The binder covers a surface of its target, a bacterial POTRA domain-containing protein, that spans several strands, one face of a helix and nearby loops, including the proline-rich N-terminal stretch. Much of this surface is hydrophobic, with charged side chains among the nonpolar ones.

Target sequence: MGVPLGPKIRKVEVTILTSSNFIINGKISVPEEMRFSDALNKFLKDTKFLPVVEIEIKNLNNEKIGESDFSLINKDLIIAIYPVEKGL

Starting design, an 85-residue helical minibinder: NPSEEEKKKFMKWFKKLLDELEKLINKAIKLVKKHGGNPEYMAMLEASKEFVATYKASNDPFAYTQVDVLFLMKRWLKRLIKALQ

Every structure here is modelled, and every verdict on binding is a prediction drawn from those models rather than a measurement. Each variant is made from the running best, initially the starting design, and its replacements carry forward only if it ranks higher.

Would N to D at position 38, together with V to F at position 69, disrupt binding to the target?

Result: No, predicted binding looks undisturbed. Binder position 38, in a loop, makes no lasting contact with either side chain. On helix 3, the new ring reaches beyond target P51 to V52, V53, F70, S71 and L72, but binder D68 loses its bonds to target K11 and S29. The gains and losses may cancel.

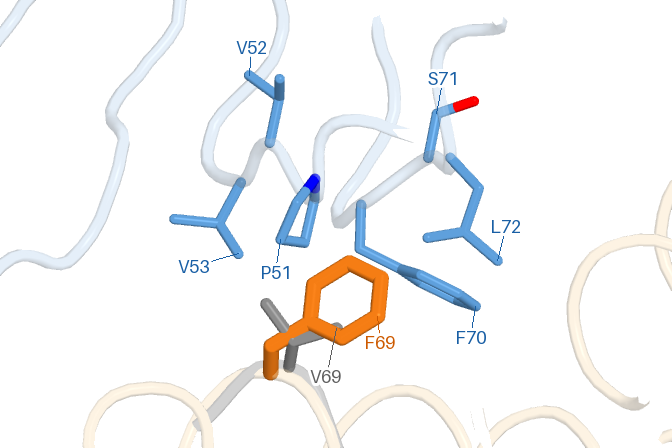
V to F at position 69, with the old side chain gray, the new one orange, and target P51, V52, V53, F70, S71 and L72 blue. Here and below, any dashes link polar atoms that lie close in one sampled model; the text counts only contacts that most of the models share.

Does D to T at position 68 undermine what the running best already does well?

Result: Yes, it is predicted to weaken binding. The aspartate on helix 3 forms a salt bridge with target K11 and a hydrogen bond with target S29. Uncharged threonine keeps neither, which probably explains the decline.

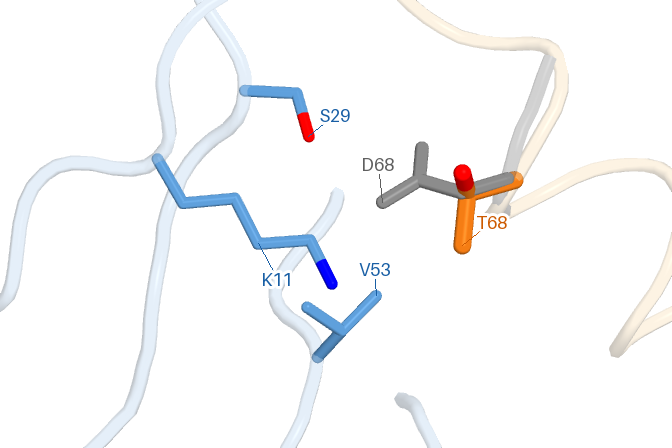
D to T at position 68, near target K11, S29 and V53.

Relative to the running best, is the variant with S to F at position 48 a tighter or a looser binder?

Result: Neither; predicted affinity is about the same. The serine on helix 2 only grazes target L72, whereas phenylalanine rests against target F70 and L72. Binder M44 loses its contact with F70, so one hydrophobic contact may simply substitute for another.

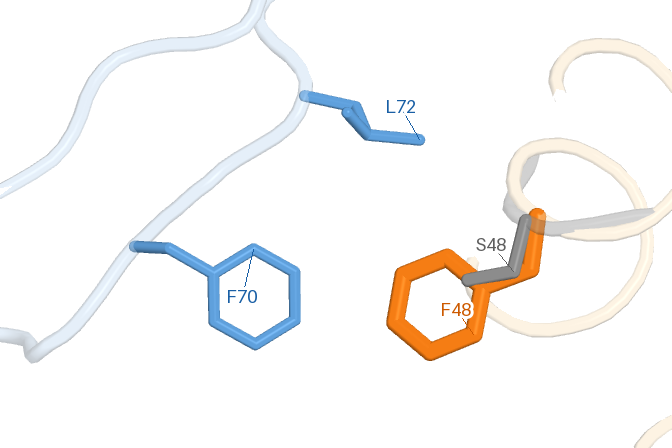
S to F at position 48, beside target F70 and L72.

Does the variant with A to I at position 47 and W to I at position 76 enhance binding?

Result: No, it reduces predicted binding. Binder I47 keeps target F49 and adds L72, while binder I76 still meets target F70. That ring gains binder V69 as a neighbour and loses M44. Isoleucine may cover it less well than tryptophan, but neither replacement is tested alone.

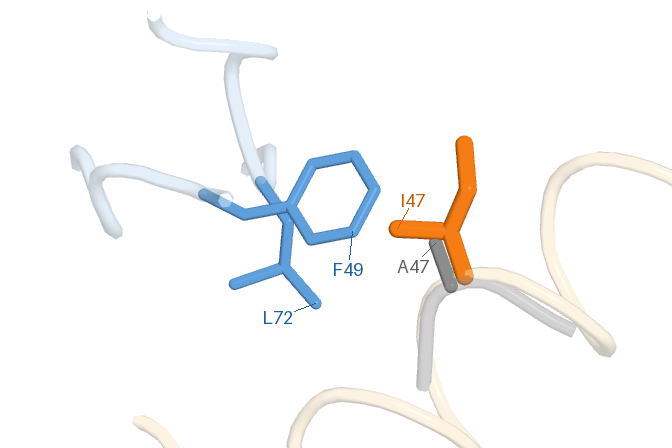
A to I at position 47, beside target F49 and L72.

Would F to H at position 62, with M to F at position 73, be expected to raise or lower binding?

Result: Lower it, most likely, and by a lot. In the running best, binder F62 nestles among target P31, M34, A39, K42 and F43, and binder M73 lies against target F70. The variant cannot be placed reliably on the target, so its contacts are unknown. A polar ring in a largely nonpolar pocket or crowding at position 73 could be responsible.

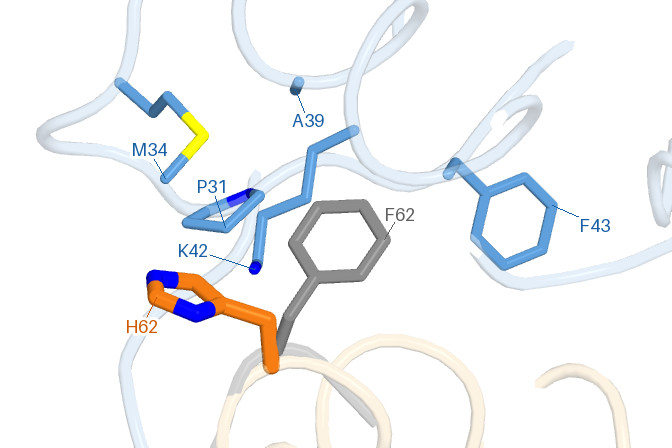
F to H at position 62, with target P31, M34, A39, K42 and F43.

Would L to R at position 72 disrupt binding to the target?

Result: No, it enhances predicted binding, and this variant becomes the running best. Like the leucine on helix 3, arginine lies against target V53, D69 and F70. It adds salt bridges to target E54 and D69 and a hydrogen bond to the D69 backbone. These appear to outweigh the nearby positive charge of target K11 and the loss of hydrogen bonds from binder Q66 and D68 to target S29.

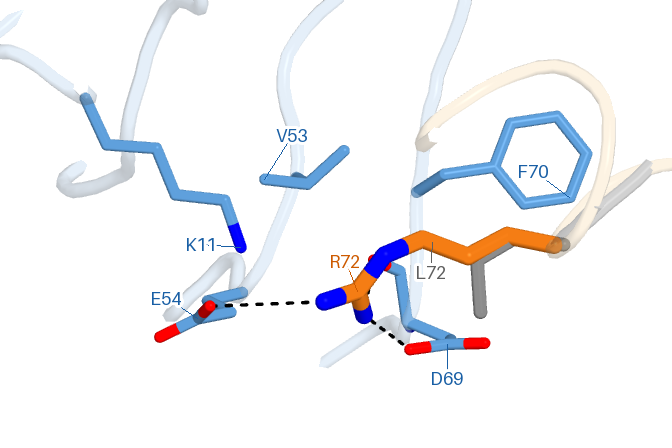
L to R at position 72, among target K11, V53, E54, D69 and F70.

Does Y to L at position 55, combined with D to S at position 68, undermine the running best?

Result: Yes, modelled binding weakens. Binder position 55 gives up a marginal contact with target F43, and position 68 trades its salt bridge to target K11 for a hydrogen bond. Binder Q66 regains its bond to the target S29 backbone. The lost charge is a plausible cause, given the earlier threonine variant, though position 55 may contribute.

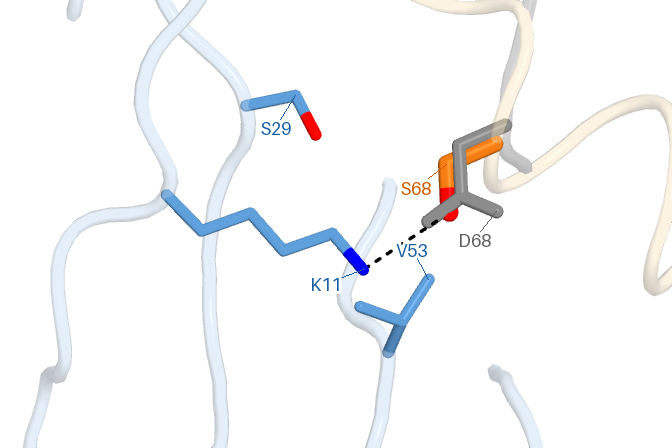
D to S at position 68, near target K11, S29 and V53.

Is the variant with W to V at position 13 a tighter or a looser binder than the running best?

Result: Neither; computed affinity roughly matches. The tryptophan on helix 1 covers target V3 and P4, while valine just brushes P4. Binder Q66 recovers its hydrogen bond to target S29, so either that compensates or the large ring contributes little.

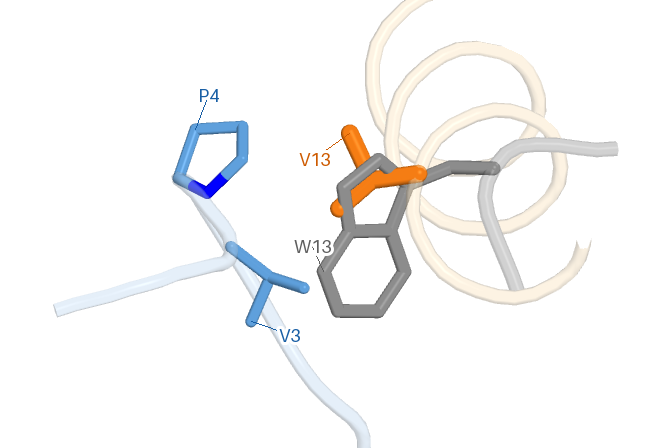
W to V at position 13, beside target V3 and P4.

Does the variant with E to Y at position 50 enhance binding?

Result: No, predicted binding is essentially unaltered. Both side chains lean on target F49 from helix 2. New contacts from binder P2 to target P7 and from binder V67 to target V3 bring no evident benefit.

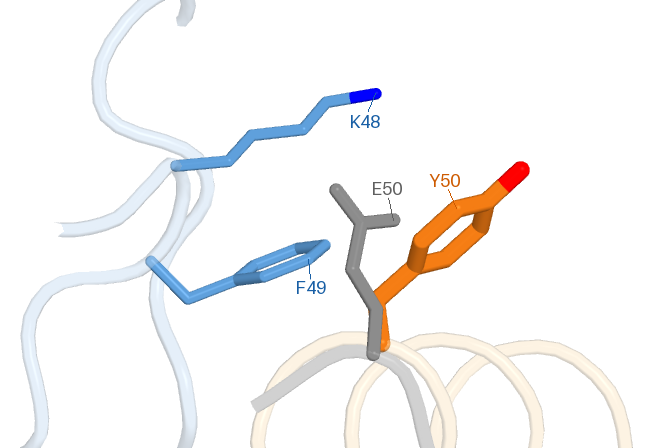
E to Y at position 50, beside target K48 and F49.

Relative to the running best, would R to H at position 72 be expected to raise or lower binding?

Result: Lower it, most likely, and sharply. Histidine keeps the contacts with target V53, D69 and F70, including the backbone hydrogen bond. Shorter and mostly uncharged, it loses both salt bridges, which suggests that they supply much of arginine's advantage.

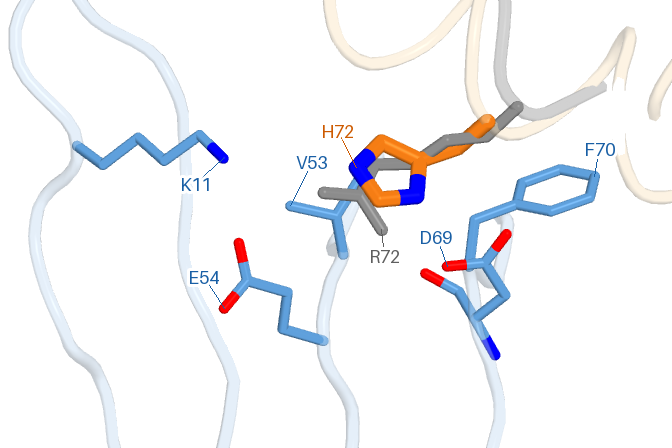
R to H at position 72, among target K11, V53, E54, D69 and F70.

Would P to Y at position 2, together with K to I at position 9, disrupt binding?

Result: No, the pair enhances predicted binding and joins the running best. Where proline has no stable contact, tyrosine lies along target L5, G6 and P7 and hydrogen bonds to the G6 backbone. Isoleucine on helix 1 settles against target P4, which lysine only skims, and binder Y64 gains target L5 and G6. Both replacements seem suited to this nonpolar loop, and their contributions cannot be separated.

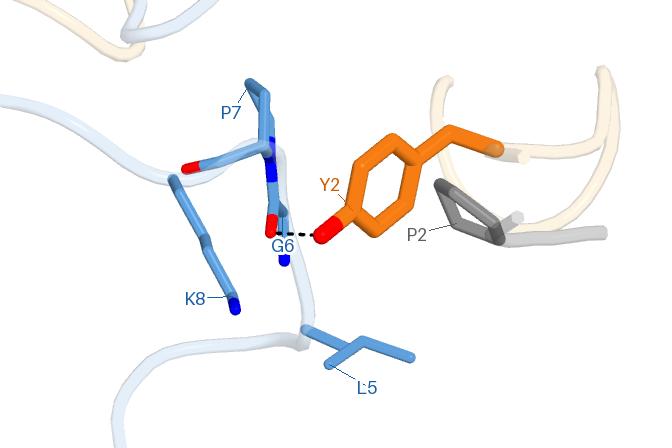
P to Y at position 2, alongside target L5, G6, P7 and K8.

Does E to R at position 6 undermine what the running best already does well?

Result: Yes, predicted binding suffers. Arginine on helix 1 makes fuller contact with target L5 than glutamate does, but binder Y2 no longer rests on target L5, G6 and P7. The new contact seems to come at the expense of more useful ones.

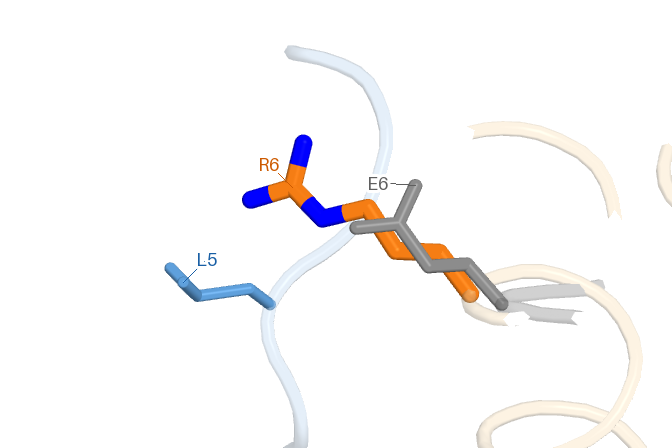
E to R at position 6, beside target L5.

Relative to the running best, is the variant with R to K at position 72 a tighter or a looser binder?

Result: Looser, by prediction. Lysine still touches target V53, D69 and F70 but forms neither the salt bridges nor the backbone hydrogen bond, and binder Y2 loses target L5. Positive charge alone appears insufficient; arginine's broad tip can engage several partners at once.

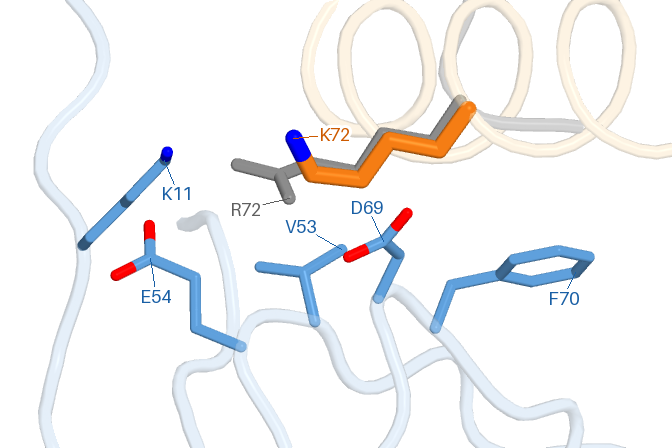
R to K at position 72, among target K11, V53, E54, D69 and F70.

Does the variant with R to K at position 75 enhance binding?

Result: No, modelled binding stays about level. At this position, one turn further along helix 3, lysine preserves arginine's salt bridge with target D69, so either positive side chain seems adequate.

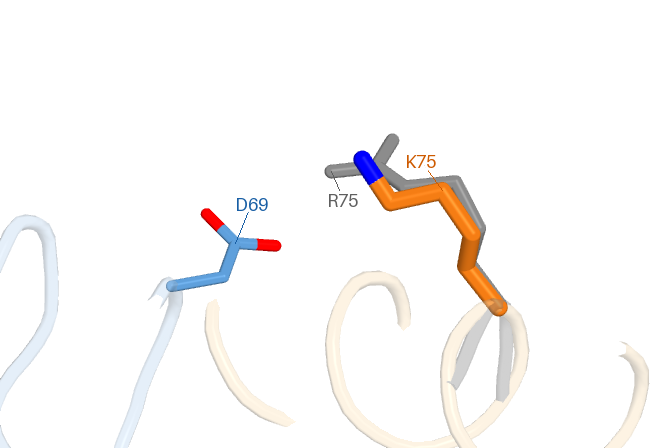
R to K at position 75, beside target D69.

Would Y to Q at position 55, with R to A at position 72, be expected to raise or lower binding?

Result: Lower it, most likely, by a wide margin. Glutamine loses the tyrosine's contact with target T47. Alanine retains only target F70, giving up all of arginine's polar bonds, and contacts along the target's N-terminal loop also shift. The other variants at position 72 point to the missing arginine, although both replacements may matter.

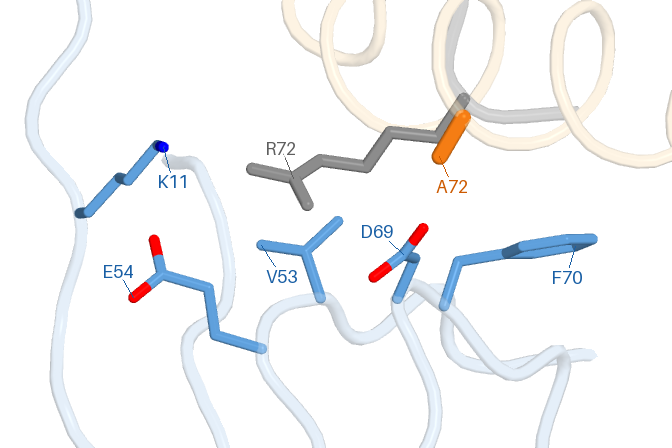
R to A at position 72, with target K11, V53, E54, D69 and F70.

Would F to L at position 62 disrupt binding to the target?

Result: No, binding looks undisturbed in the prediction. Leucine keeps target M34, K42 and F43 but loses P31 and A39. Among other shifts, binder Y64 picks up target P31. A smaller hydrophobic side chain apparently serves this pocket about as well.

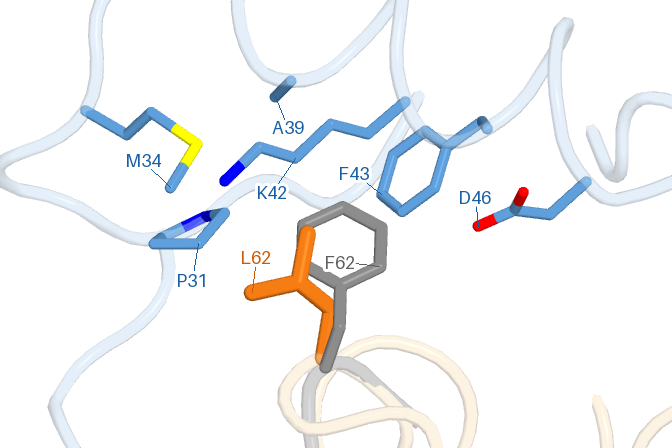
F to L at position 62, with target P31, M34, A39, K42, F43 and D46.

Does Q to L at position 66 undermine what the running best already does well?

Result: No, it builds on it, improving predicted binding, and is carried forward. Both side chains touch target F43 from helix 3, so the contacts alone do not explain the gain. Leucine may be easier to bury beside that ring than a polar amide whose hydrogen bond to target S29 comes and goes.

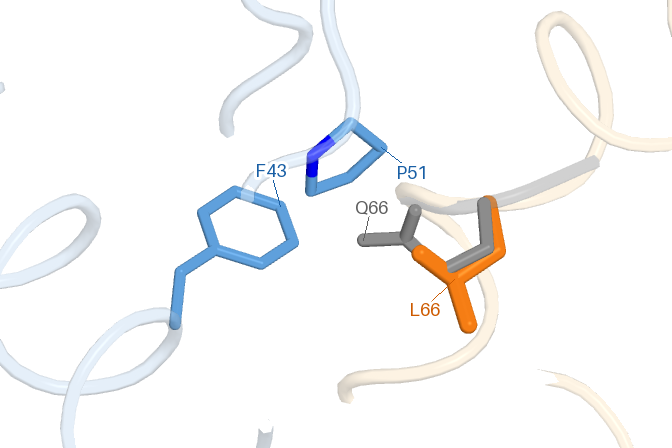
Q to L at position 66, near target F43 and P51.

Is the variant with E to Y at position 50 and D to W at position 60 a tighter or a looser binder than the running best?

Result: Looser, as modelled. Binder Y50 touches target K48 as well as F49. In the binder loop, W60 meets target F43 and hydrogen bonds to target D46, removing a repulsion with D46 but also the salt bridge to target K42. Binder A47 loses target L72, and binder F62 loses target A39. Since the tyrosine alone changes little in an earlier variant, the tryptophan is the likelier cause.

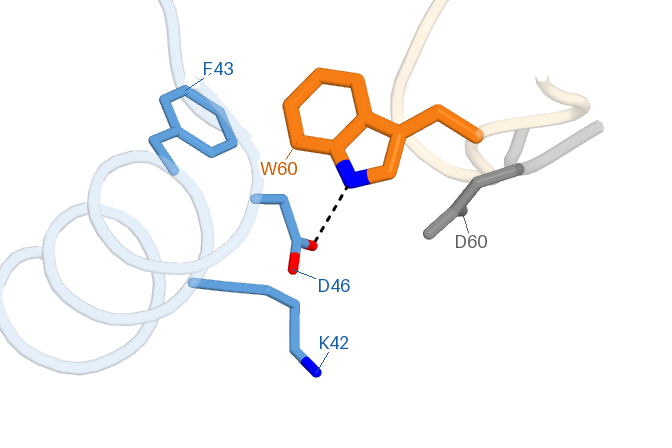
D to W at position 60, beside target K42, F43 and D46.

The overall best combines P to Y at position 2, K to I at position 9, Q to L at position 66 and L to R at position 72. It ranks far above the start in predicted binding, and its interface is modelled with confidence.

Final sequence: NYSEEEKKIFMKWFKKLLDELEKLINKAIKLVKKHGGNPEYMAMLEASKEFVATYKASNDPFAYTLVDVLFRMKRWLKRLIKALQ

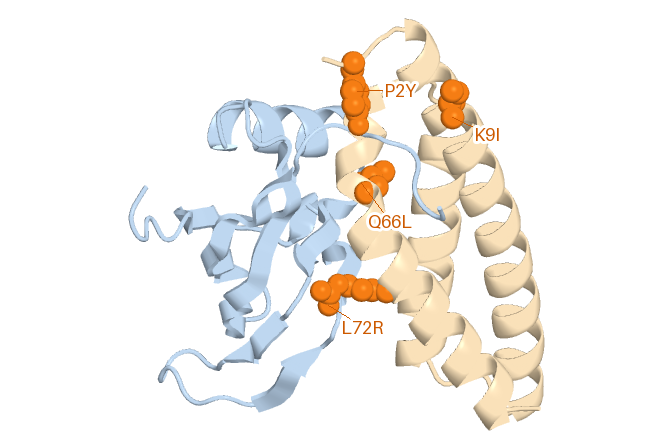
The whole final complex, with the target pale blue, the binder pale orange and the side chains that differ from the start as orange spheres.

The predictions favor a binder whose helix 3 pairs hydrophobic contact with well-placed charges. They prefer arginine at position 72 for target E54 and D69, aspartate at 68 for target K11, and either arginine or lysine at 75 for target D69. Near target F43, they favor leucine at binder position 66 and accept phenylalanine or leucine at 62, with aspartate at 60 probably worth keeping for target K42. Binder Y2 and I9 together suit the target's N-terminal loop, while binder M73 and W76 cover target F70.

The predictions argue against histidine or lysine at binder position 72, threonine at 68 and arginine at 6. Alanine at 72, serine at 68 and tryptophan at 60 are also suspect, as is histidine at 62 with phenylalanine at 73, though these appear only in paired replacements. Larger rings at binder positions 48, 50 and 69 bring no clear predicted gain, so any added contact is best weighed against what it displaces.